# Designing a minibinder against RuvC

The target is the bacterial crossover junction endodeoxyribonuclease RuvC.

Target sequence: MKVMGIDPGFSRTGFGIISPEGVRFGVIKGGRGPKQERMMRICEELERIMKREKPDAIILEEFYYGKNARTLSVLSELKGAIIYLAGKRKIKVYEFPASEIKKGITGNGNASKEQVNRMVKELLHIEGNIPDDASDALASAYFFMVRNDMGD

Starting binder sequence: SRFRKPADGEDFTVYSLGLRHAELLQRELEARERAVRASGREPSAKARRETRGVRELRDKLRRELAANQ

Structure prediction before any mutation:
Amino acid sequence: MKVMGIDPGFSRTGFGIISPEGVRFGVIKGGRGPKQERMMRICEELERIMKREKPDAIILEEFYYGKNARTLSVLSELKGAIIYLAGKRKIKVYEFPASEIKKGITGNGNASKEQVNRMVKELLHIEGNIPDDASDALASAYFFMVRNDMGD
Amino acid sequence: SRFRKPADGEDFTVYSLGLRHAELLQRELEARERAVRASGREPSAKARRETRGVRELRDKLRRELAANQ
């Protein structure tokens, strides 16, 4: 089973893919310019990745009300676009609260990005620095794999 | 983007990753409990339950991997 996590963001979108063949991850930069152009760049790259990798599932974090309602609204737009792209390719999308993913990965639902990053690196034996956006995406993918296959 | 292949003898199955994850968590939680005791305190009941739960998961995964090998 091949699982792809996505950490959406208009400046930076992280992705992480876990499969028996290995682990692939990276960050997609939205670049400069209006939100519409940044969304196009991110979505074009995500669609290219979906076509190439053909994941069995895509994992997103549920967005809770944060301190910035405008940021939540904007990210919801990008998440909707991702769901649409996955739907065109018949890839099922699953969503989990960030606190559940953090708790599952580190044992702490309020874990810092650094704590999640460190655990992901150790779990997957990734050498060198890994961007937080990519580690969050990998954490989501791993969380789903365990929940789906172990079924407890 | 970066790609990491499994090394020789490495396995990216859910059971193998799950066991490794449980071993890492147990190491971290036990170190945290040792630090609390070194400061002259006892870990909370919640912390002890978390450590026990991870230990039980690790032991379960070890048994399941042994049964399938």

All structures and binding effects described here are computed by a model rather than measured.

## The first helix and the N-terminal segment

Problem: What does R20N, in the binder's first helix, do to binding?

Solution: It is predicted to be very damaging. Binder Arg20 hydrogen-bonds to target His125 and the backbone of Glu122 and Leu123, while resting against Leu123 and His125. Asparagine is probably too short to do this, and the variant cannot be placed reliably on the target.

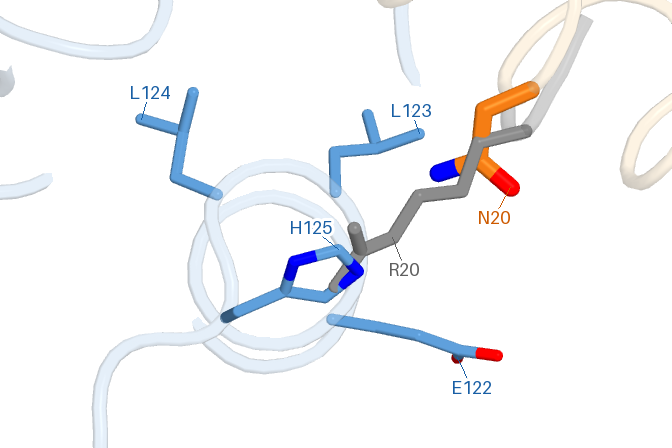
R20N near target Glu122, Leu123 and His125, with the old side chain gray, the new one orange and target residues blue. Throughout, dashed lines are the polar contacts of just the one model drawn; only those that persist from model to model count as bonds in the text.

Problem: How does K5L+L25Q, changing a loop and the first helix, fare?

Solution: Predicted binding is much weaker, with no dependable binding mode. Binder Lys5 only grazes target Glu21 and Gly22, whereas binder Leu25 rests on target Thr106. Making that contact polar may hurt, but neither substitution is tested alone.

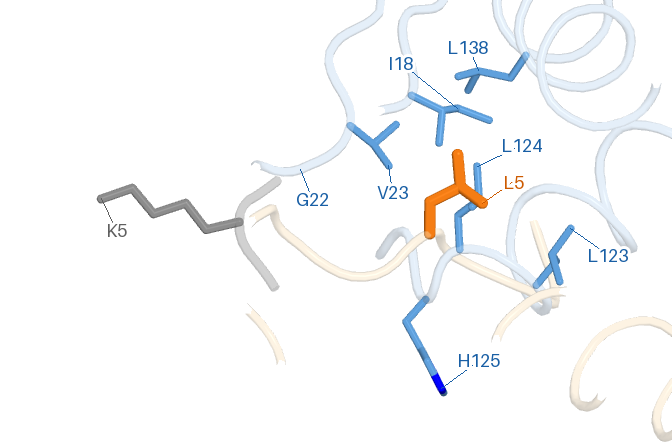
K5L, overlaid on the earlier pose, near target Gly22, Val23 and His125.

Problem: What follows from E28D in the first helix?

Solution: It is predicted to be advantageous, and this variant becomes the parent sequence for further substitutions. Binder Glu28 has no lasting contact, but Asp28 forms a salt bridge with target Arg118. That attraction appears to outweigh a new close approach between binder Arg27 and the same arginine.

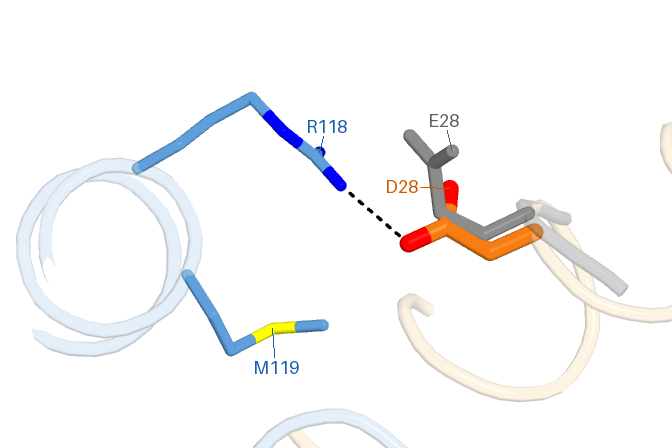
E28D beside target Arg118 and Met119.

Problem: How does H21F+R27N, in the same helix, compare?

Solution: It underperforms badly in silico and finds no convincing pose. Binder His21 nestles among target Ile105, Met119, Leu123 and Tyr142, hydrogen-bonding to Tyr142 and the backbone of Gly104 and Ile105. Phenylalanine cannot make those bonds, and asparagine cannot keep binder Arg27's salt bridge to target Glu122. Either loss could matter.

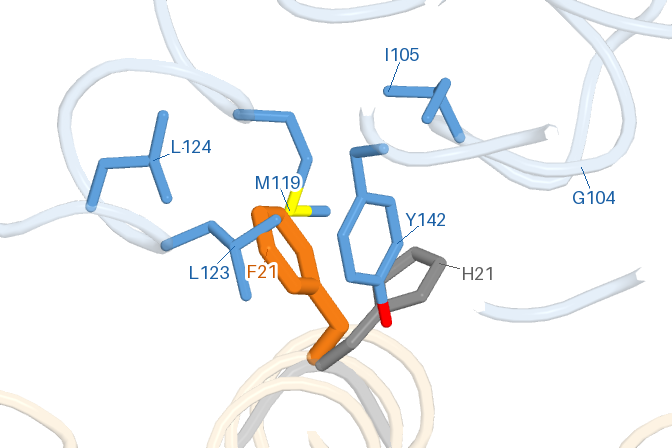
H21F, overlaid on the earlier pose, among target Gly104, Ile105, Leu123 and Tyr142.

Problem: What is the effect of the loop substitution E10N?

Solution: The variant is expected to be a far weaker binder, with no reliable placement. Binder Glu10 merely brushes target His125, so its contacts do not explain the result.

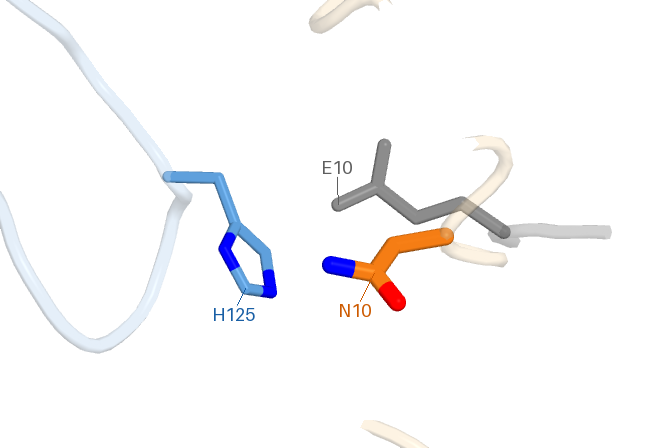
E10N beside target His125.

Problem: What happens with R2E+R20K, in the strand and first helix?

Solution: The pair is predicted to be severely damaging, leaving the pose uncertain. Binder Arg2 pairs backbones with target Phe25 and hydrogen-bonds to the backbone of Glu127 and Asn129. Glutamate reverses its charge, while lysine offers fewer hydrogen-bonding options than binder Arg20. Both changes may contribute.

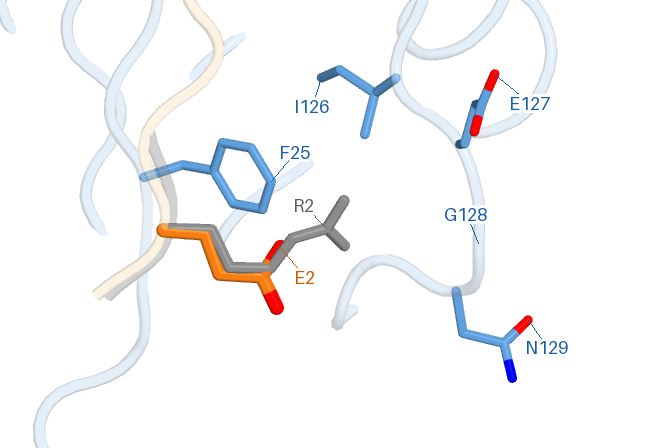
R2E near target Phe25, Glu127 and Asn129.

## The loops and neighbouring contacts

Problem: Where does D28E+E42P, in the first helix and the following loop, lead?

Solution: Predicted binding is weaker, so the parent sequence keeps Asp28. Here binder Glu28 also bridges to target Arg118, and binder position 42 has no lasting contact before or after. Binder Tyr15 even gains packing against target Met150, leaving the decline unexplained.

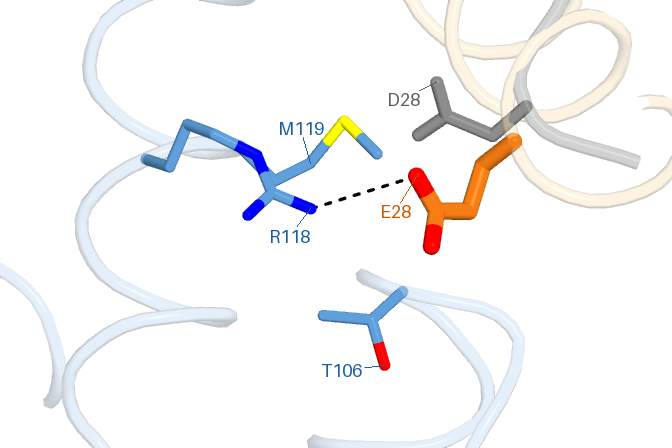
D28E near target Thr106, Arg118 and Met119.

Problem: How does the binder respond to F3T+R27G, in its strand and first helix?

Solution: It underperforms heavily in silico, without a credible pose. Binder Phe3 lies across target Glu21 through Arg24, a surface threonine probably cannot cover. Glycine removes binder Arg27's salt bridge with target Glu122 and may also loosen the helix.

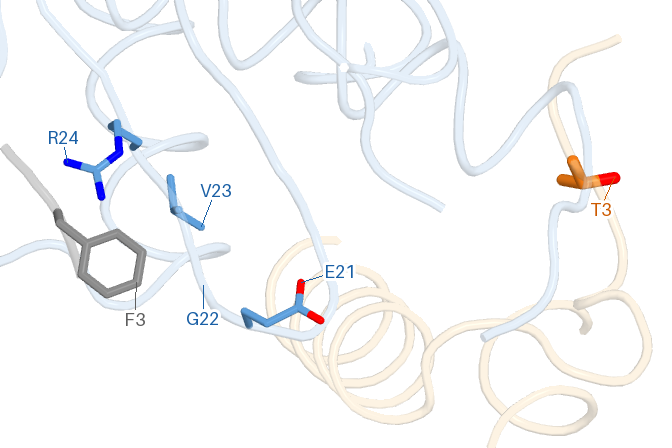
F3T, overlaid on the earlier pose, along target Glu21 through Arg24.

Problem: What comes of F12L+E64Y, in a loop and the second helix?

Solution: Predicted binding is stronger, and both substitutions join the parent sequence. The contacts do not show why. Binder Leu12 gives up Phe12's packing against target Gly22 and Val23, and binder position 64 has no persistent partner before or after. The pose shifts, separating binder Arg2 from target Phe25 and bringing binder Tyr15 against target Met150.

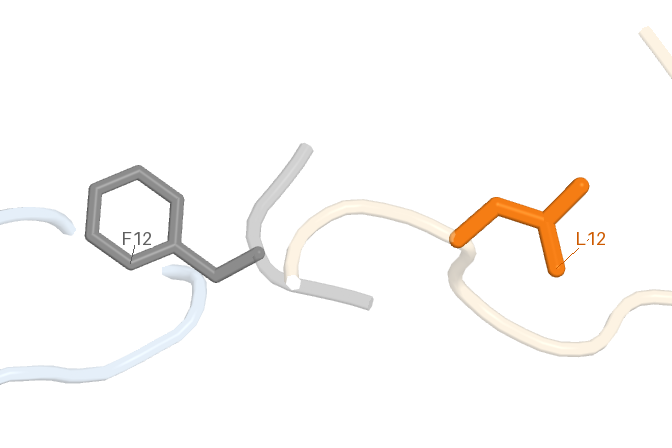
F12L, with the old binder overlaid on the new pose and no target residue close enough to draw.

Problem: What does G18V+L19R do in the first helix?

Solution: This variant is expected to be a much stronger binder and becomes the parent sequence. Binder Gly18 only skims target Tyr142 and Met150, whereas binder Val18 packs against target Val146. Binder position 19 makes no steady contact either way. The pose shifts again, reuniting binder Arg2 with target Phe25. Added hydrophobic packing may help, though neither substitution can be credited alone.

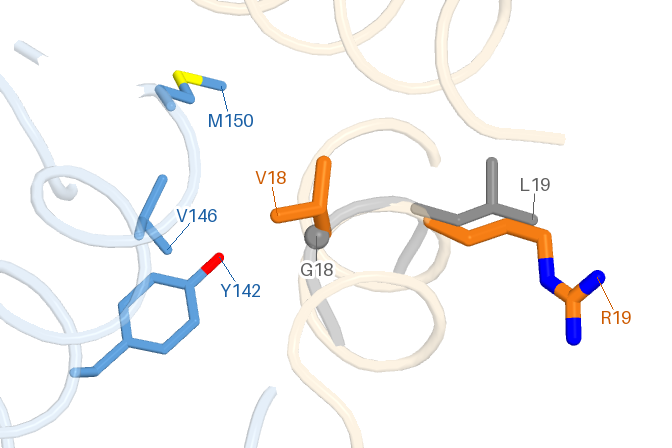
G18V+L19R near target Tyr142, Val146 and Met150.

## The two helices around target residues 104 to 108

Problem: How does E50Q, in the second helix, affect binding?

Solution: It is predicted to be tolerated, with no clear gain, and is not kept. Binder Glu50 and Gln50 both lie against target Asn108, and Gln50 adds a backbone hydrogen bond there. The negative charge seems dispensable.

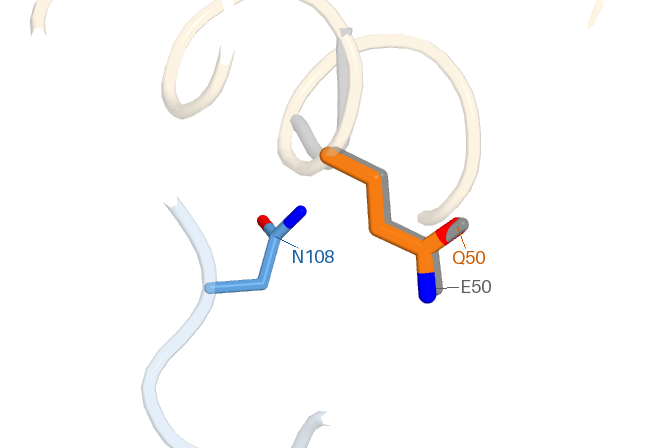
E50Q beside target Asn108.

Problem: What results from F3V+L57Y, in the strand and second helix?

Solution: The variant is expected to be a weaker binder. Of binder Phe3's contacts, Val3 retains only target Arg24. Binder Tyr57 gains a hydrogen bond to the backbone of target Gly104 but loses Leu57's packing against target Thr106. Reduced coverage at either site could be responsible.

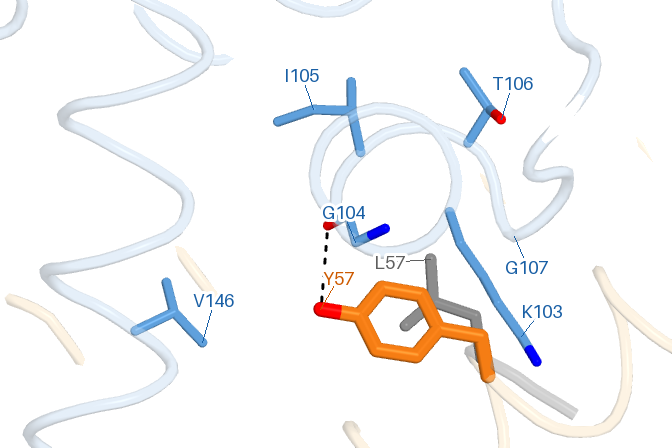
L57Y near target Gly104, Thr106 and Gly107.

Problem: How does L25I, in the first helix, perform?

Solution: Predicted binding is about the same, and the parent sequence stands. Binder Leu25 now only grazes target Ile105, Thr106 and Met119. The similarly hydrophobic isoleucine settles against Thr106, apparently to little effect.

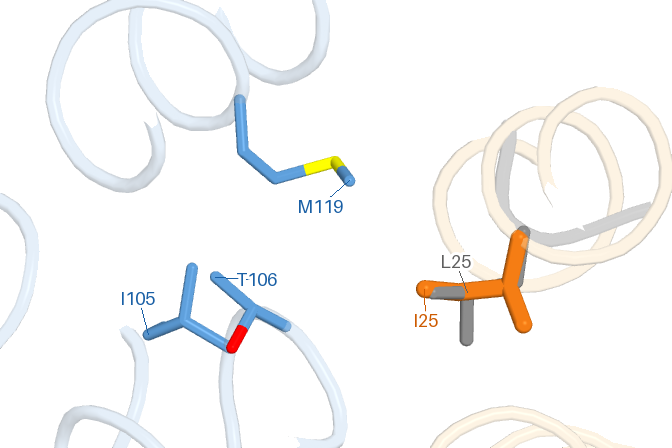
L25I near target Ile105, Thr106 and Met119.

Problem: What about V18A+V54R, with a substitution in each helix?

Solution: The pair is predicted to be tolerated, but is not carried forward. Binder Ala18 loses the packing against target Val146, and binder Arg54, like valine, only brushes target Thr106 and Gly107. Binder Arg27 regains its salt bridge with target Glu122, which may compensate. Valine at binder position 18 thus appears not to be essential.

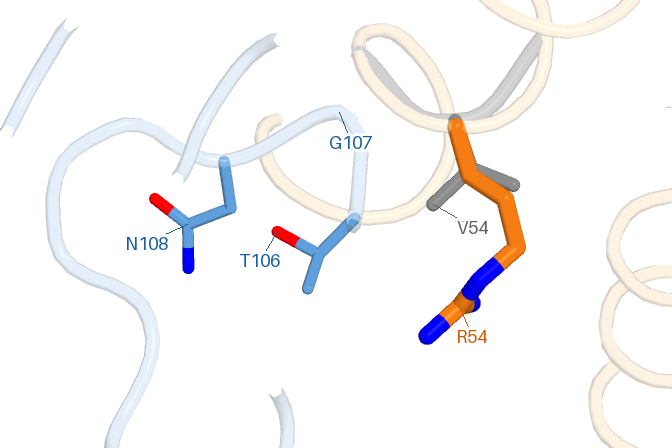
V54R near target Thr106, Gly107 and Asn108.

## The strand region and the middle of the first helix

Problem: What does P6Y+G53L, just after the strand and in the second helix, produce?

Solution: It underperforms in silico. Binder Pro6 rests on target Glu21 and Gly22, while tyrosine moves onto Val23 and Arg24. Binder position 53 stays marginal, near target Gly107. The binder's Arg2, Phe3 and Arg4 all lose some contact, suggesting a disturbed strand.

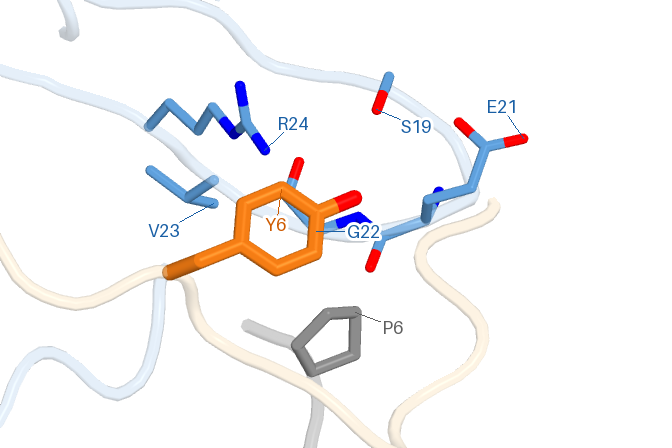
P6Y near target Glu21 through Arg24, with the old binder overlaid on the new pose.

Problem: How does P6Y+V18W, in the same loop and the first helix, turn out?

Solution: It is predicted to be damaging. Binder Tyr6 lies against target Gly22 and Val23, and binder Trp18 trades packing against target Val146 for a hydrogen bond to its backbone. The pose shifts, and binder Arg2 parts from target Phe25. Either large ring may be hard to accommodate.

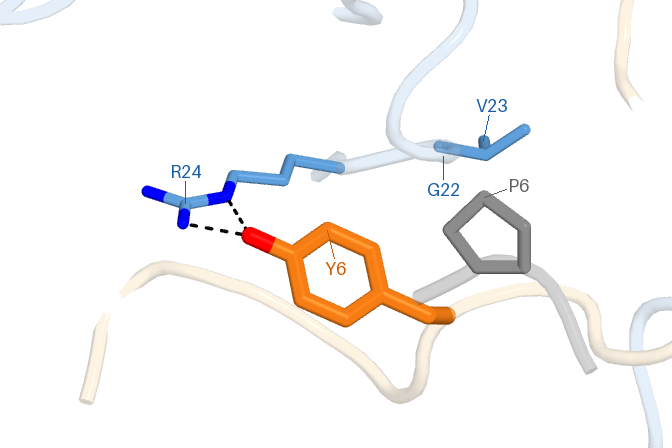
P6Y near target Gly22, Val23 and Arg24, with the old binder overlaid on the new pose.

Problem: What is the outcome of R2K+H21F, in the strand and first helix?

Solution: Predicted binding is far weaker. Binder Lys2 still pairs with target Phe25 but drops the hydrogen bonds to Glu127 and Asn129. Binder Phe21 fills the histidine's site without its hydrogen bonds to target Ile105 and Tyr142. Keeping charge and ring packing seems insufficient, although the two effects cannot be separated.

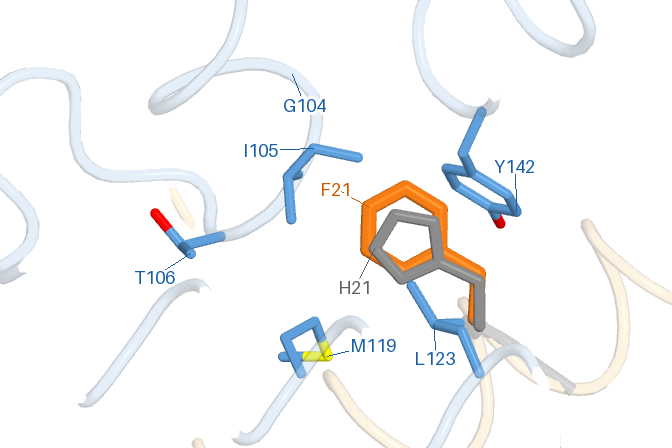
H21F among target Ile105, Met119, Leu123 and Tyr142.

## The whole interface

The best design carries F12L+G18V+L19R+E28D+E64Y. It is predicted to bind far more strongly than the start, with a confidently modelled interface.

Final binder sequence: SRFRKPADGEDLTVYSLVRRHAELLQRDLEARERAVRASGREPSAKARRETRGVRELRDKLRRYLAANQ

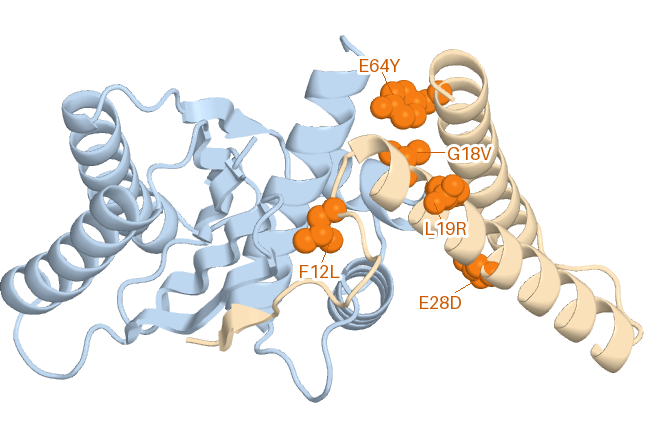
The final complex, with the target pale blue, the binder pale orange and side chains that differ from the start as orange spheres.

The predictions favor a binder strand paired with target Val23 and Phe25. Binder Arg2 and Arg4 donate hydrogen bonds to the target backbone, while aromatic Phe3 and compact Pro6 supply packing.

In the first helix, they favor the long reach of Arg20 and the hydrogen-bonding ring of His21. Around these, hydrophobic binder Val14, Leu17, Val18 and Leu24 cover target residues including Leu123, Tyr142 and Val146. In the second helix of the final model, binder Leu57 lies against target Gly104, Thr106 and Gly107, binder Lys60 bridges to target Asp152, and binder Tyr64 meets target Asp149 and Met150.

The predictions also favor keeping binder Glu10 and Asp28, though neither makes a steady final contact, and they allow conservative changes at binder positions 25 and 50. They disfavor shortening binder Arg20. On evidence from paired substitutions only, they also disfavor smaller side chains at binder position 3, bulky rings at 6 or 18, and losing the hydrogen bonds of Arg2 or His21.